Reshaping a minibinder against a Phytophthora gag domain protein

The target is a retrotransposon gag domain-containing protein from Phytophthora, possibly just one domain of it. The site is a mostly helical surface where nonpolar side chains lie among acidic and other polar ones. The binder, a 67-residue miniprotein, meets it with two helices and a loop.

Target sequence: MPKPTTDASWEVEISEKTDRPIRWNGQNWEYYKKLMGLAVRKKDVELFKIMKGDTVFDENWSAAKKEWWEGQQLDFQEIIFSTVCTDMGQQLMELKDGSAMWKFLRDRYEGTANDQTRAMTKRQLYAQLEAARCKPNGNVE

Starting design: DARQQALLRFFRQFFRYYLRKNGPGNVPDFVRRFYRNFARFLDGRAGPDLFQLMYQAAEEIIRERRQ

Every structure and outcome here is a computer prediction, not a laboratory result. Each trial alters the working design, the best so far, and is judged against it.

The first trial is D43S. The binder's Asp43 sits in the loop and hydrogen bonds to the target's Gln90. Versus the working design, D43S is predicted to bind about equally well. Serine makes a hydrogen bond to the same partner, so the negative charge seems dispensable here. With no clear gain, Asp43 stays.

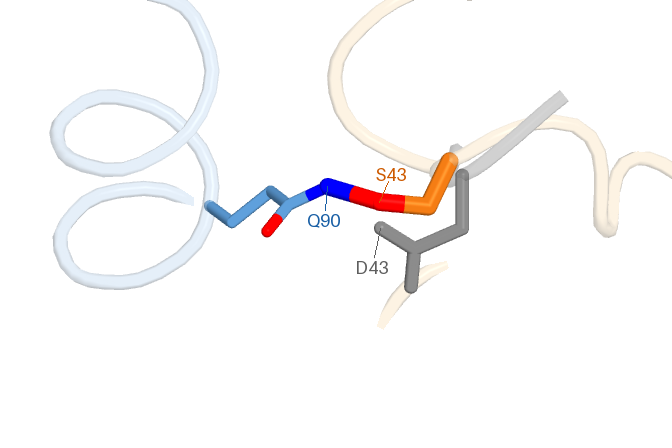
D43S beside the target's Gln90, with the old side chain in gray, the new one in orange and target residues in blue. Each close-up shows one of several predicted models, with close polar atoms joined by dashes; the discussion ignores those that don't recur across predictions.

Next comes R3Q, near the start of the binder's first helix, where Arg3 rests against the target's Gln90. The computed call is that binding is sharply down. Glutamine still reaches Gln90, and the binder's Arg20 gains a salt bridge to Glu70, but its Ala6 loses the target's Glu94, and its Phe10 and Gln13 lose Leu74. The helix may have settled differently, although the local contact does not explain why.

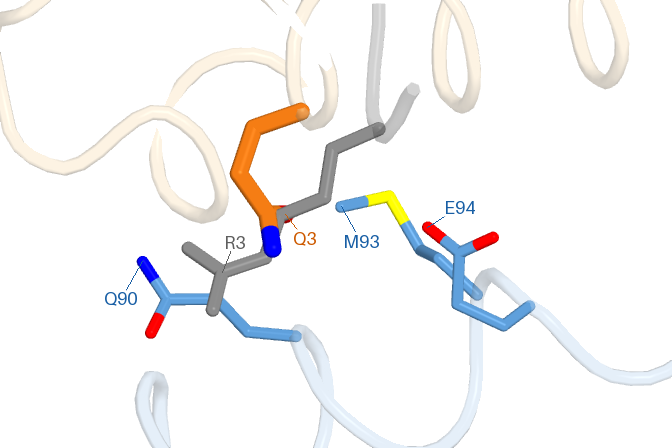
R3Q with the target's Gln90, Met93 and Glu94.

R40N alters the binder's second helix, where Arg40 hydrogen bonds to the target backbone at Phe81 and Val84. In the prediction, this variant performs far worse than the working design. No reliable bound arrangement emerges. Arginine can deliver hydrogen bond donors to backbone carbonyls from a distance, and asparagine is probably too short to do so.

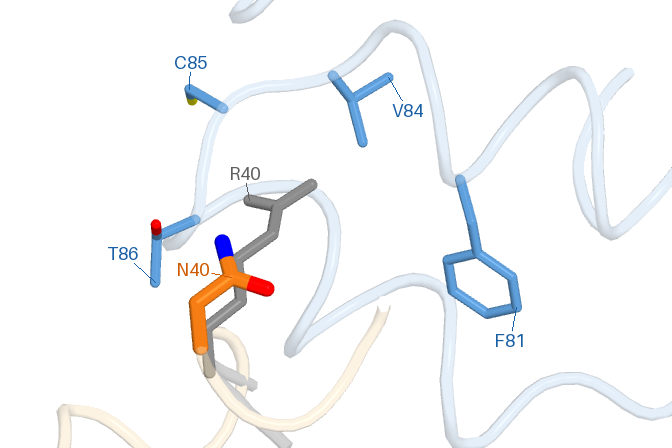
R40N with the target's Phe81, Val84, Cys85 and Thr86.

The following trial pairs Q13V with R20H in the first helix. Gln13 lies against the target's Leu74, and Arg20 forms a salt bridge with Glu67. The predicted binding outcome is a large loss, and the binder's placement becomes uncertain. Histidine is short and mostly uncharged, while valine's branching suits helices poorly. Either or both could be responsible.

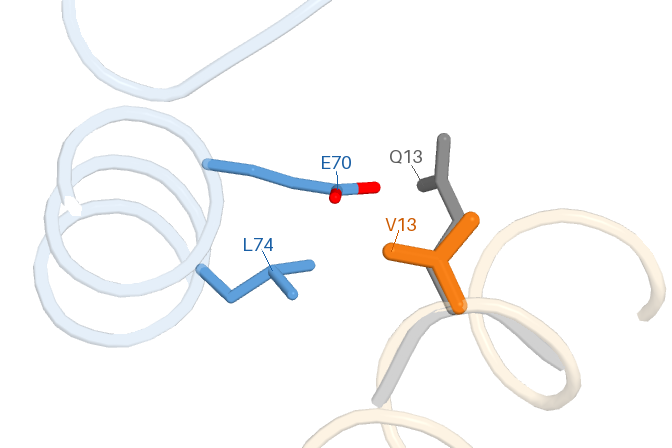
Q13V, laid onto the earlier design's pose, with the target's Glu70 and Leu74.

F41Y adds a hydroxyl to a ring in the second helix. The binder's Phe41 nestles among the target's Phe81, Thr86, Gly89 and Met93. The variant shows greatly reduced predicted binding, with no dependable pose. Glycine's lack of a side chain lets a ring come close to the target helix, and such a snug spot may offer a hydroxyl neither room nor a partner.

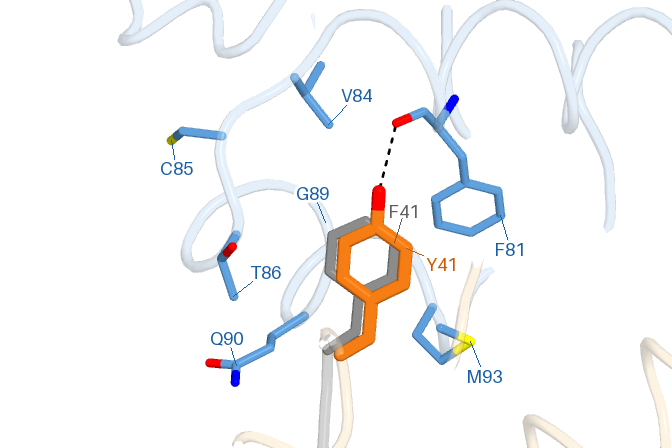
F41Y amid the target's Phe81, Thr86, Gly89 and Met93.

F41W puts a double ring in place of the same Phe41, among those same target residues. Versus the working design, F41W is predicted to bind far worse. Again the complex cannot be modelled with confidence. Tryptophan offers ample nonpolar surface, so its bulk or its polar ring nitrogen is the likelier obstacle.

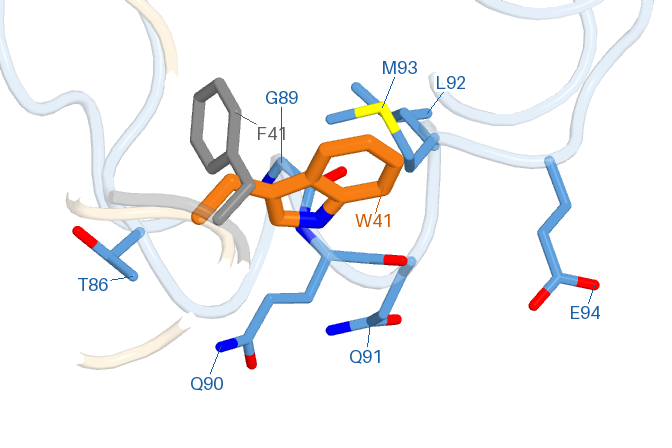
F41W, laid onto the earlier design's pose, near the target's Thr86, Gly89, Gln90 and Met93.

A6L and F10L arrive together, a turn apart on the first helix. Ala6 touches the target's Met93 and Glu94, while Phe10 touches Leu74, Gln77 and Phe81. Here the computed call is that binding is up. Leu6 keeps alanine's partners, Leu10 lies against Phe81 and Met93, and the binder's Gln13 slips away from Leu74. Both leucines now meet Met93, whose flexible nonpolar side chain plausibly suits them, though neither can be credited alone. Both enter the working design.

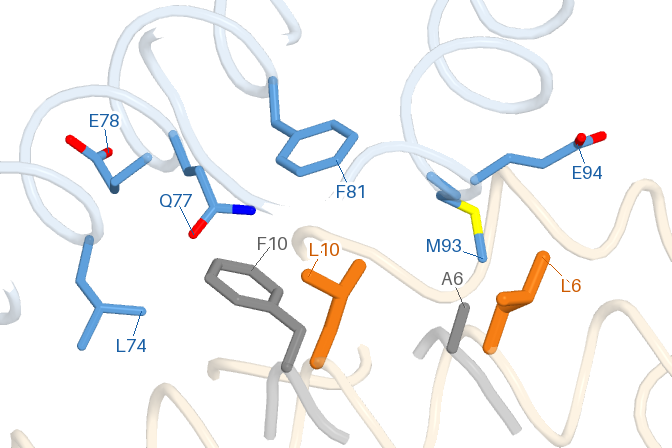
A6L and F10L with the target's Leu74, Gln77, Phe81, Met93 and Glu94.

Y17I lies farther along the first helix, where Tyr17 covers the target's Gly71 and Leu74. This variant is predicted to perform far worse than the working design. Isoleucine keeps Leu74 but loses Gly71. A broad, flat ring can lie over the surface a glycine leaves open, which a compact branched side chain probably cannot.

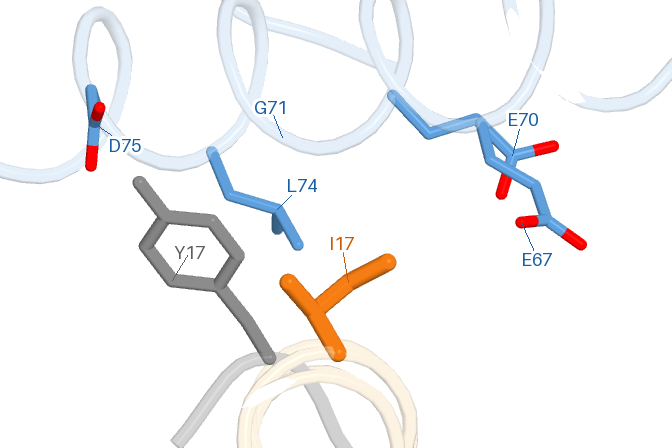
Y17I near the target's Gly71, Leu74 and Asp75.

Q13F replaces the binder's Gln13, which now only grazes the target's Leu74, Gln77 and Lys96. The modelled binding outcome is a heavy loss. No trustworthy pose is found, so the cause is unclear. A rigid ring may fit this largely polar edge less easily than flexible glutamine.

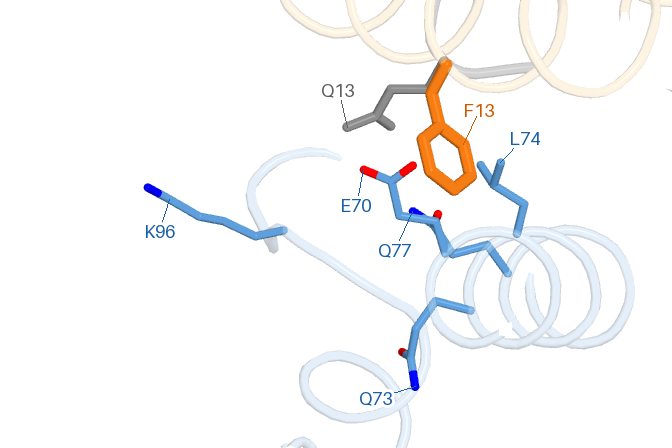
Q13F, laid onto the earlier design's pose, near the target's Leu74, Gln77 and Lys96.

F41H returns to the binder's Phe41, which still sits among the target's Phe81, Thr86, Gly89 and Met93 and now also hydrogen bonds through its backbone to Gln90. The variant shows much weaker predicted binding and has no settled placement. Histidine is smaller than phenylalanine, so excess bulk cannot explain every result here. All three substitutes add polar atoms and change the ring's outline, suggesting a preference for a plain phenyl ring.

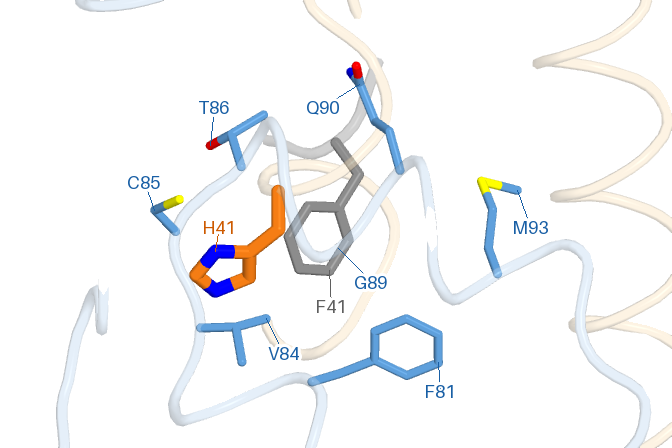
F41H amid the target's Phe81, Thr86, Gly89, Gln90 and Met93.

L10E introduces a charge where the binder's Leu10 meets the target's Phe81 and Met93. Versus the working design, L10E is expected to bind far worse. Glutamate hydrogen bonds to Gln77 and the binder's Asp43 regains its bond to Gln90, but both of leucine's contacts go, as does Leu7's contact with Met93. The new bonds apparently cannot repay the lost packing and the cost of drawing a charge out of water.

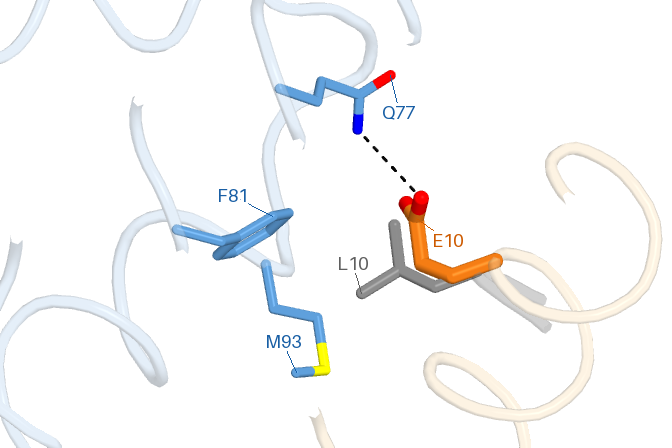
L10E with the target's Gln77, Phe81 and Met93.

F14N changes the middle of the first helix, where Phe14 leans on the target's Leu74 and Glu78. The computed call is that binding is steeply down. Asparagine merely brushes Leu74, and is probably too small and polar to replace the ring's surface.

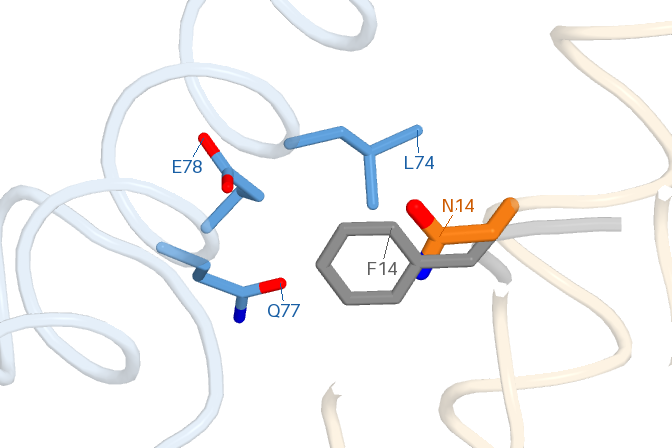
F14N with the target's Leu74, Gln77 and Glu78.

F14I trades the same ring, with its Leu74 and Glu78 contacts, for a branched nonpolar side chain. The variant is predicted to perform far worse than the working design, and yields no convincing complex. Hydrophobicity alone seems insufficient, which points to the ring's reach or flatness.

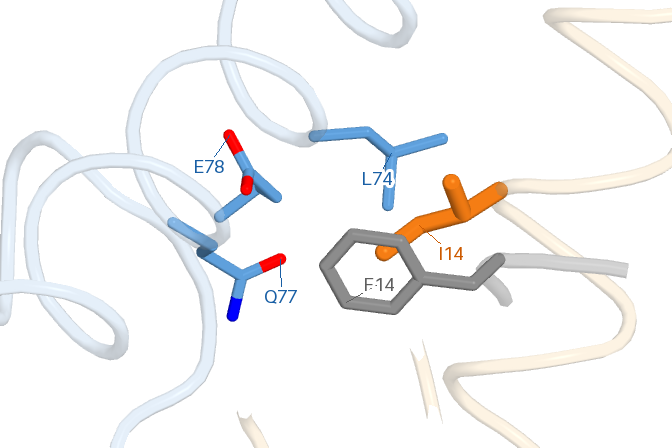
F14I with the target's Leu74, Gln77 and Glu78.

F14Y adds a hydroxyl to Phe14, the ring beside the target's Leu74 and Glu78. The predicted binding outcome is a gain. Tyrosine stays against Leu74 and hydrogen bonds to the target backbone at Leu74 and Glu78. Elsewhere, the binder's Arg9 bonds to the backbone of Leu95, and Arg3 reaches Met93 as Leu7 withdraws from it. Tyrosine probably helps by preserving the ring's packing while finding polar partners, which the same replacement at position 41 may have lacked. Tyr14 joins the working design.

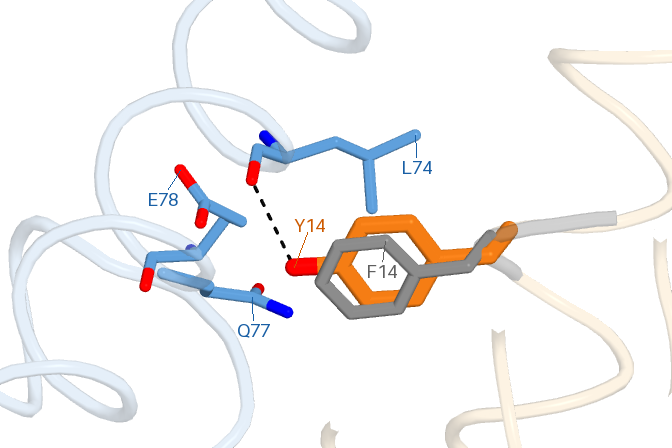
F14Y with the target's Leu74, Gln77 and Glu78.

R3Q is now combined with L7V. Arg3 contacts the target's Gln90 and Met93, while Leu7, a turn along, only skims Met93. The variant shows greatly reduced predicted binding. Val7 meets Met93, but Gln3 hardly reaches Gln90, and the hydrogen bonds from the binder's Arg9 to Leu95 and Arg40 to Thr86 disappear. R3Q was costly alone on the starting design, so valine need not be the main cause.

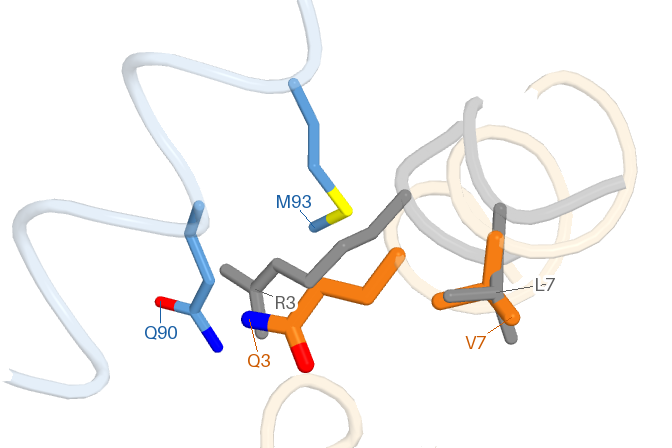
R3Q and L7V with the target's Gln90 and Met93.

L7I changes only the binder's Leu7, with its faint contact to the target's Met93. Versus the working design, L7I is predicted to bind worse. Isoleucine engages Met93 more fully, yet Arg9 again loses its bond to Leu95. Like valine, isoleucine branches next to the backbone and may nudge the helix, so a closer local contact need not improve the whole interface.

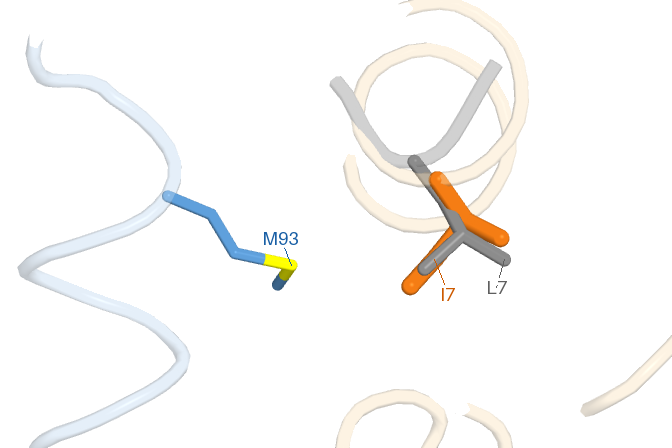
L7I beside the target's Met93.

R3G removes the side chain that the binder's Arg3 lays against the target's Gln90 and Met93. The computed call is that binding is flat. Glycine scarcely meets Met93, but the binder's Gln13 gains hydrogen bonds to Gln77 and the backbone of Lys96. Meanwhile, its Arg40 loses the bond to Thr86, and its Asp43 nears the like-charged Asp87. These shifts may cancel. Arginine is evidently not essential, so its removal alone cannot explain the result with glutamine. The working design keeps Arg3.

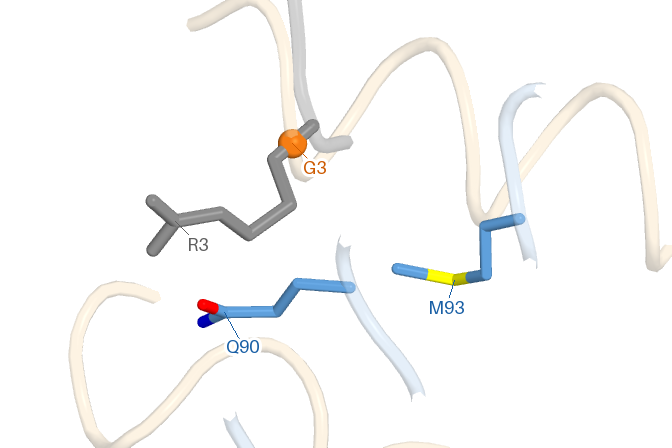
R3G with the target's Gln90 and Met93.

R20K and D43I are tried together. The binder's Arg20 now forms salt bridges with the target's Glu67 and Glu70, and its Asp43 rests on Thr86. The variant is predicted to perform far worse than the working design. Lysine holds only Glu67, isoleucine finds no lasting partner, and the contacts from Arg3 to Met93 and Arg9 to Leu95 vanish. Arginine's broad charged tip may span two glutamates better than lysine's, but the two replacements cannot be separated.

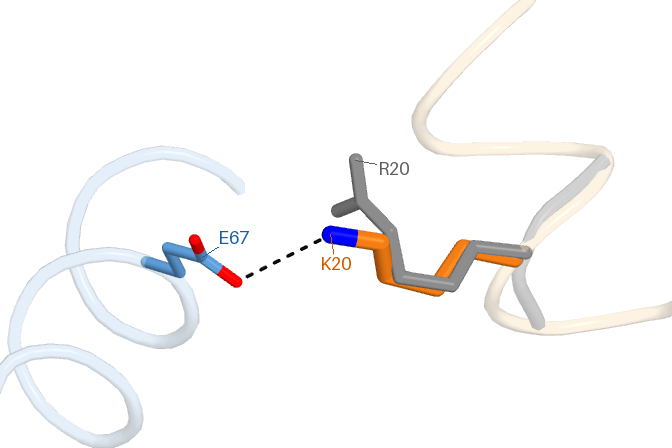
R20K beside the target's Glu67, with the old binder laid onto the new pose.

R20F puts an aromatic ring in place of Arg20, the partner of the target's Glu67 and Glu70. The predicted binding outcome is a large loss, with no credible bound position. Phenylalanine cannot form salt bridges, which likely leaves this acidic patch without a suitable partner. Arg20 stays.

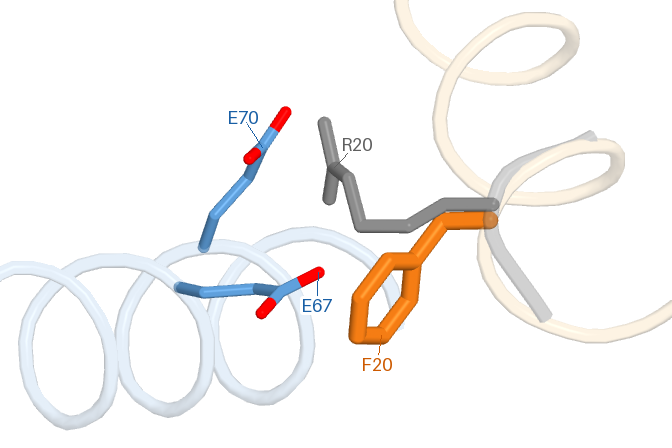
R20F, laid onto the earlier design's pose, with the target's Glu67 and Glu70.

The best design overall carries A6L, F10L and F14Y. It is predicted to bind far better than the starting design, and its interface is modelled with confidence.

Final design: DARQQLLLRLFRQYFRYYLRKNGPGNVPDFVRRFYRNFARFLDGRAGPDLFQLMYQAAEEIIRERRQ

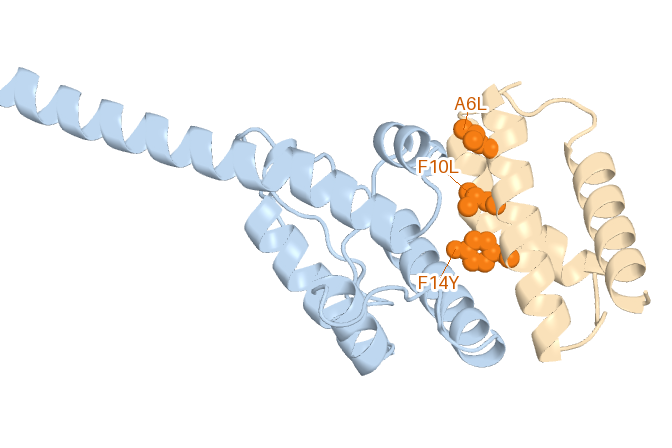
The final complex, with the target in pale blue, the binder in pale orange and the side chains that differ from the start as orange spheres.

For this target, the predictions favor a nonpolar center over Phe81 and Met93. The binder supplies it with Leu6 and Leu10, favored as a pair, the untested Phe38, and Phe41, where none of the other rings tried is tolerated. Along the target's Gly71, Leu74 and Glu78, they favor tyrosines at binder positions 14 and 17, with the hydroxyl at 14 reaching the target backbone. Around this center they favor long, positive side chains: Arg20 for Glu67 and Glu70, and Arg40 for Thr86 and the nearby backbone. The binder's Arg9 also bonds to the backbone at Met93 and Leu95, though it is never varied.

Binder positions 3 and 43 show some latitude, accepting glycine and serine respectively without predicted gain. The predictions disfavor glutamine at 3, isoleucine at 7, a negative charge at 10, phenylalanine at 13 or 20, shortening Arg40, and giving up the rings at 14 and 17. A new polar group looks most useful where it finds a partner while leaving the nonpolar packing intact.